A binder for this site on the gammaproteobacterial ribosome hibernation-promoting factor (HPF/YfiA family) faces mixed chemistry: a helix bearing both positive and negative charges, a strand edge with exposed backbone, and hydrophobic side chains between them. The binder here is a nanobody. All structures and binding effects described are computed, and none has been measured.

Target sequence: MDVTDALRDYVGEKLSRLERHFDKITNVQVIMEVEKLKQKIEATLRIAGGEIVANAEHEDMYAAIDLLIDKLDRQ

Starting nanobody: EVQLVESGGGLVQPGGSLRLSCTASGMDVSYNEIGWYRQAPGNQRELAATISNTGFTIYADSVKGRFTISRDKNTVYLQMNSLKPEDTAVYYCHLRIKDRGGSSSHYWGQGTQVTVSS

Numbering is sequential along each chain, without an antibody scheme. At the start, the nanobody's CDR2 loop runs along target strand residues V28 to M32, while CDR1 and CDR3 meet target D5, R8 and D9 on the helix. Each trial modifies the baseline, the best design so far, and only improvements are carried forward.

## Trial 1: R96Y

R96Y greatly decreases predicted affinity. In the baseline, this CDR3 arginine forms salt bridges with target D5 and D9, which neutral tyrosine cannot reproduce. That loss is a likely cause, although the variant cannot be placed reliably on the target.

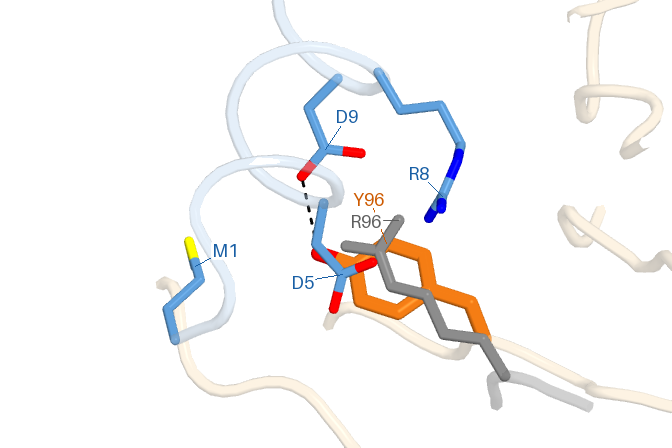
R96Y near target D5, R8 and D9, with the old side chain gray, the new one orange and target residues blue. In every panel, a dashed line is a polar contact in that particular model; some don't hold up in repeat predictions, and the text doesn't count them.

## Trial 2: Y59I and R96N

With Y59I and R96N, the nanobody is predicted to bind far worse. Binder Y59 lies against target Q29 and pairs its backbone with V30 and M32. The new contacts are uncertain; losing the arginine's charge again probably hurts, but isoleucine may contribute.

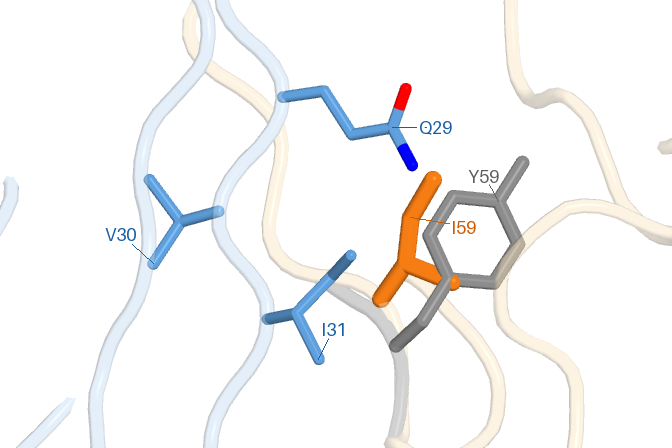
Y59I beside target Q29, V30 and I31.

## Trial 3: T50D and K98E

T50D and K98E are predicted to weaken binding greatly. Binder T50 only grazes target R8, whereas binder K98 forms a salt bridge with target D9. No dependable complex emerges. Reversing the lysine's charge plausibly turns attraction into repulsion, though neither replacement is tested alone.

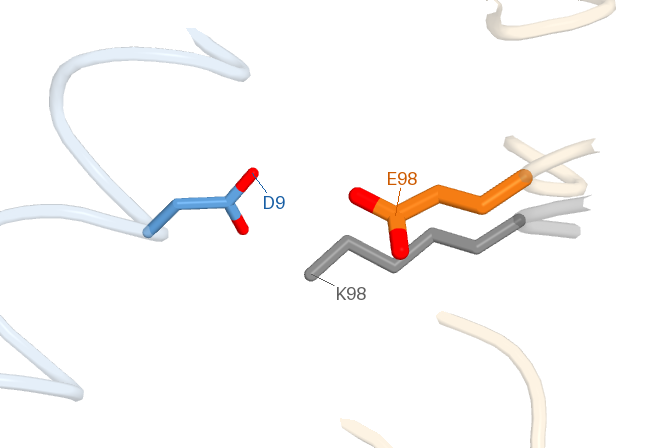
K98E near target D9.

## Trial 4: F56Y and T57E

Predicted affinity increases with F56Y and T57E, and both enter the baseline. Binder F56 sits among target V11, G12, L15, V28 and V30. Tyrosine gives up V11 and V30 but hydrogen-bonds to target E19 and the S16 backbone. Binder E57 keeps the backbone pairing with target V28 and V30 and adds hydrogen bonds to N27 and Q29. Either set of polar contacts could explain the gain.

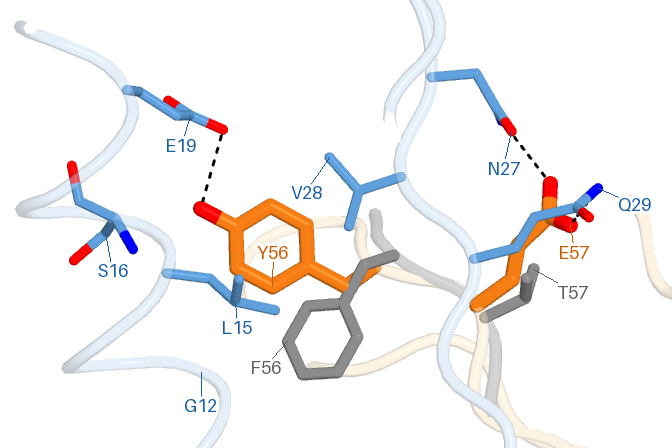
F56Y and T57E with target L15, S16, E19, N27 and Q29.

## Trial 5: E33L and Y56M

The pair E33L and Y56M is predicted to be harmful. In CDR1, leucine still touches target R8 but loses glutamate's salt bridge. Methionine reaches target V11 and V30 while giving up L15 and tyrosine's hydrogen bonds. Hydrophobic contact seems not to repay these losses.

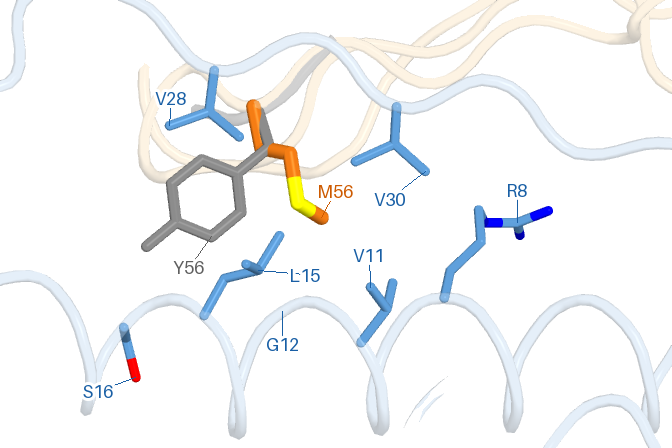
Y56M among target V11, G12, V28 and V30.

## Trial 6: Y56S and I58L

Y56S with I58L sharply lowers predicted affinity. Serine is too short to span helix and strand as tyrosine does, and leucine reshapes a side chain resting against target R8 and M32. Poorer packing is plausible, but the variant's placement is unreliable.

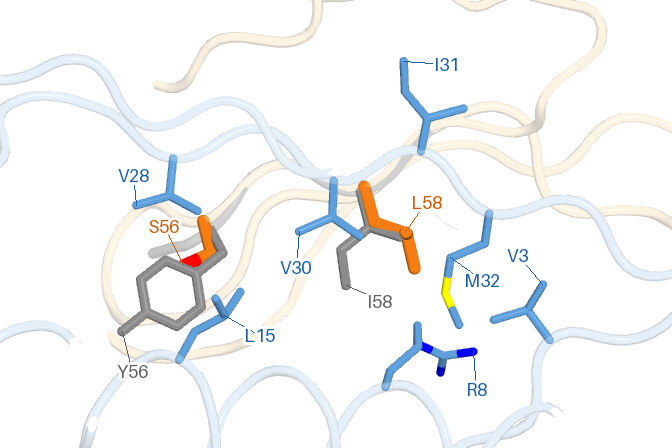
Y56S and I58L laid onto the earlier design's pose, near target R8, L15, V28 and M32.

## Trial 7: E57F and K98Y

The E57F and K98Y variant is predicted to bind much worse. Aromatic rings replace the side chains that hydrogen-bond to target N27 and Q29 and pair with D9. Without a trustworthy model of the complex, either loss remains a suspect.

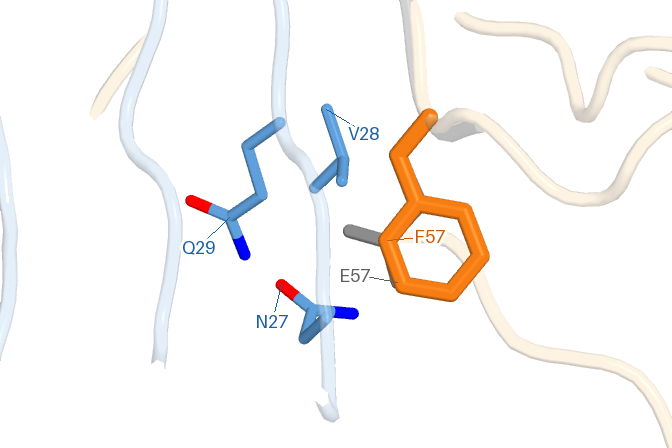
E57F laid onto the earlier design's pose, beside target N27, V28 and Q29.

## Trial 8: E33N and Y56F

Together, E33N and Y56F bring a large decrease in predicted affinity. Asparagine loses the salt bridge to target R8 and finds no lasting contact. Phenylalanine returns to its original hydrophobic neighbours, without the hydroxyl's hydrogen bonds. This trial cannot separate the effects.

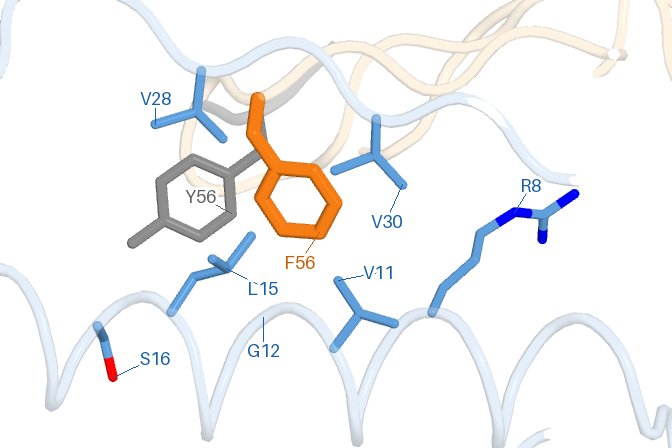
Y56F among target V11, G12, L15, V28 and V30.

## Trial 9: Y56G and E57Q

Combining Y56G and E57Q is predicted to be very harmful. Glycine removes the ring lying against target G12, L15 and V28, and glutamine neutralizes the side chain facing target N27 and Q29. An emptier interface and looser loop may be responsible, though the new arrangement is unresolved.

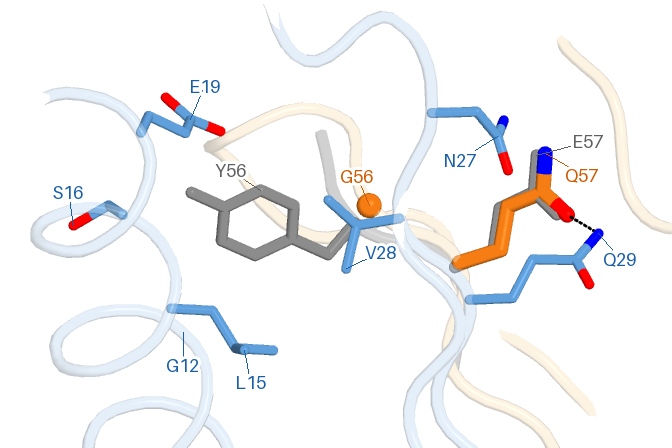
Y56G and E57Q with target G12, L15, N27 and Q29.

## Trial 10: I58V and H94R

I58V and H94R leave predicted affinity about the same. Valine preserves isoleucine's contacts with target R8 and M32. Where histidine only brushes target R8, arginine gains a salt bridge to D5 but brings positive charge near R8, so the effects may cancel.

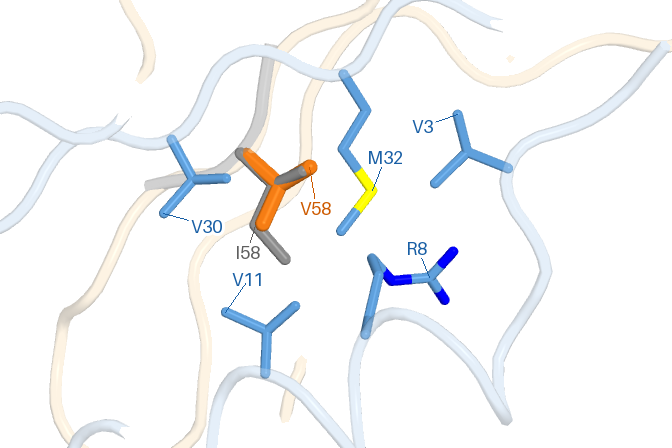
I58V near target R8 and M32.

## Trial 11: Y56F and Y59F

Y56F with Y59F is predicted to be harmless, but brings no gain. Binder F56 loses the hydrogen bonds yet stays against target G12, L15, E19 and V28, and binder F59 retains its strand contacts. The rings appear to matter more than the hydroxyls, which casts suspicion on E33N in trial 8.

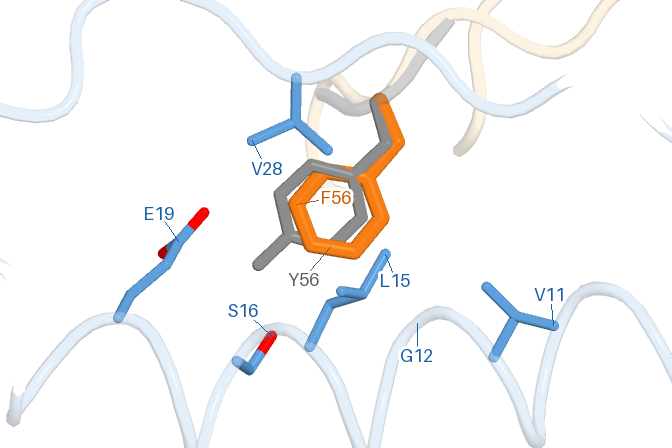
Y56F with target G12, L15, E19 and V28.

## Trial 12: E33D

Predicted binding is essentially unchanged by E33D. The shorter aspartate scarcely reaches target R8 and loses the salt bridge. Since the variants with neutral residues here fare worse, nearby negative charge may be enough, although those variants also alter binder position 56.

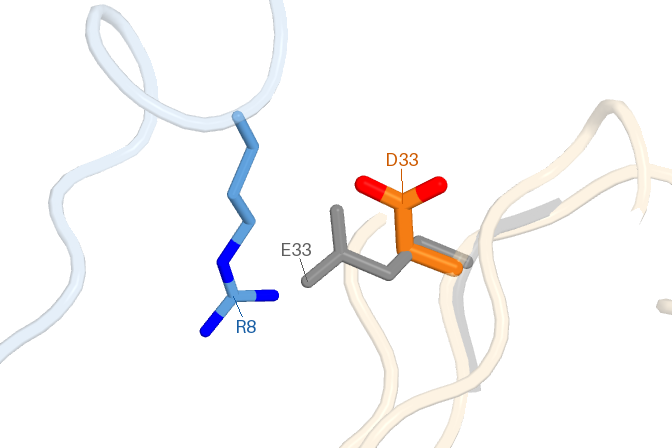
E33D near target R8.

## Trial 13: S30T

S30T is predicted to strengthen binding and joins the baseline. Neither residue at this CDR1 position holds a contact with the target. Binder Y56 trades its hydrogen bonds to target S16 and E19 for one to the R8 backbone, but it does the same in trial 12, so the contacts do not explain the gain.

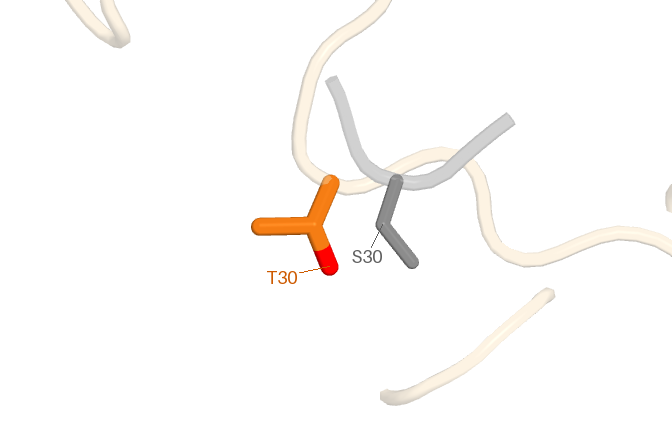
S30T, with no target residue close enough to draw.

## Trial 14: I58Q

Predicted affinity falls steeply with I58Q. The baseline isoleucine rests against target R8, while the variant has no reliable docking arrangement. Given that valine is tolerated, this position probably suits a compact hydrophobic side chain better than a polar amide.

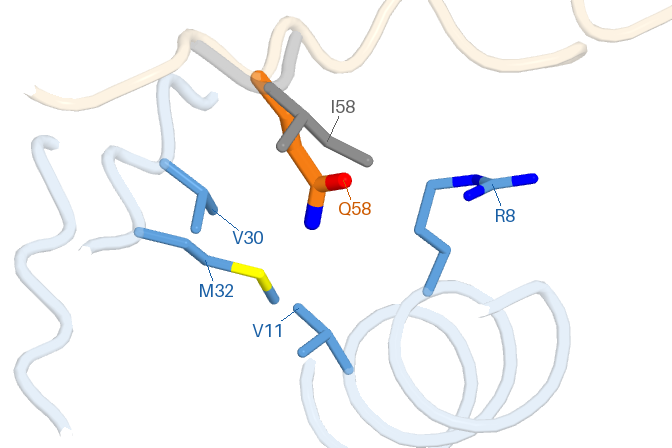
I58Q laid onto the earlier design's pose, near target R8, V11, V30 and M32.

## Trial 15: S52T and T54K

With S52T and T54K, the nanobody is predicted to bind better, and both are kept. Binder position 52 makes no steady contact before or after. Binder T54 just grazes target G12, whereas lysine lies along G12, E13 and S16 and forms a salt bridge with E13. Binder Y56 also regains its bonds to target S16 and E19. The lysine offers a plausible explanation, but its effect is not isolated.

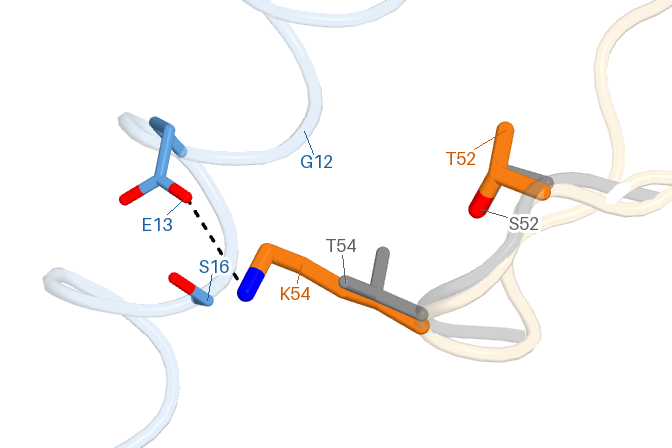
T54K and S52T with target G12, E13 and S16.

## Trial 16: Y56I and R96N

Y56I and R96N are predicted to weaken binding severely. Isoleucine still meets target G12, L15 and V28 but lacks tyrosine's hydrogen bonds. Asparagine hardly reaches target D5 and R8, and the salt bridges to D5 and D9 disappear. Both losses may count.

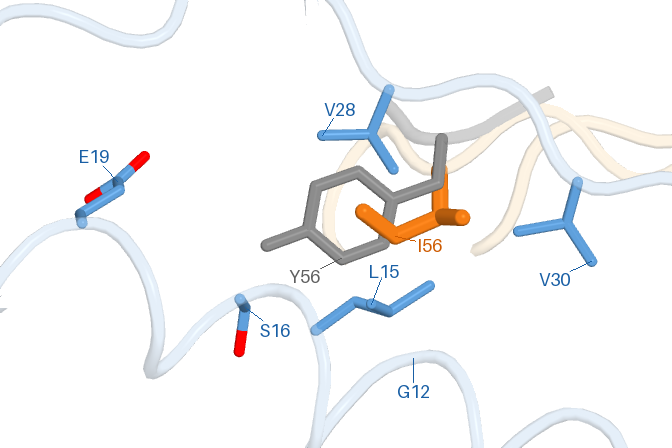
Y56I among target G12, L15, S16, E19 and V28.

## Trial 17: Y56Q and Y59K

A large drop in predicted affinity follows Y56Q and Y59K. Flexible polar chains replace the rings lying against target L15 and Q29, respectively. The new contacts cannot be assigned, but lost aromatic packing would fit the tolerance of phenylalanine at both positions.

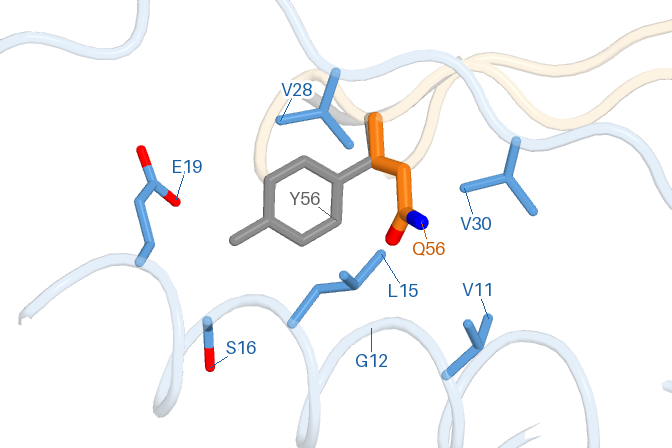
Y56Q laid onto the earlier design's pose, near target G12, L15, E19 and V28.

## Trial 18: Y56F and E57Q

The Y56F and E57Q variant is predicted to bind worse. Phenylalanine keeps the packing without the hydrogen bonds, and glutamine holds target Q29 but loses N27. Binder K54 also loses its packing along the helix. Trial 11 makes E57Q the likelier cause, though the baseline has since changed.

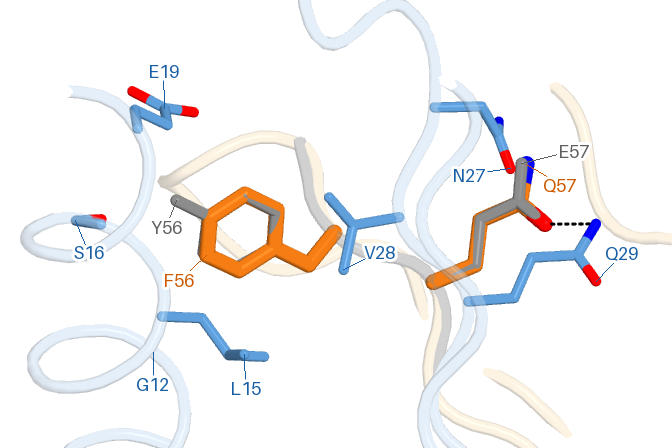
Y56F and E57Q with target S16, E19, N27 and Q29.

## What the target wants

The best design comes from trial 15. It carries S30T, S52T, T54K, F56Y and T57E, and is predicted to bind far better than the start, with a confidently modelled interface.

Final nanobody: EVQLVESGGGLVQPGGSLRLSCTASGMDVTYNEIGWYRQAPGNQRELAATITNKGYEIYADSVKGRFTISRDKNTVYLQMNSLKPEDTAVYYCHLRIKDRGGSSSHYWGQGTQVTVSS

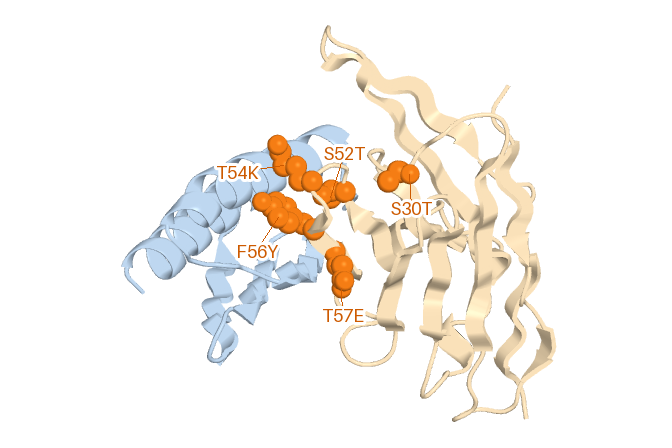
The final complex, with the target pale blue, the binder pale orange and side chains that differ from the start as orange spheres.

The predictions favor a binder whose positions 57, 59 and 61 pair their backbone with the target strand. Around that pairing, they favor an aromatic ring at binder 56 between helix and strand, glutamate at 57 facing target N27 and Q29, isoleucine or valine at 58, and an aromatic ring at 59.

Along the helix, they favor complementary charges: binder R96 and K98 for the target's D5 and D9 patch, an acidic residue at binder 33 near target R8, and binder K54, introduced together with T52, for target E13. Threonine at binder 30 is also favored, for no evident reason.

The changes to avoid are a polar amide at binder 58, loss of the rings at 56 or 59, and loss of charge at 33, 57, 96 or 98. Only the first is tested alone, so the rest are inferences from paired replacements.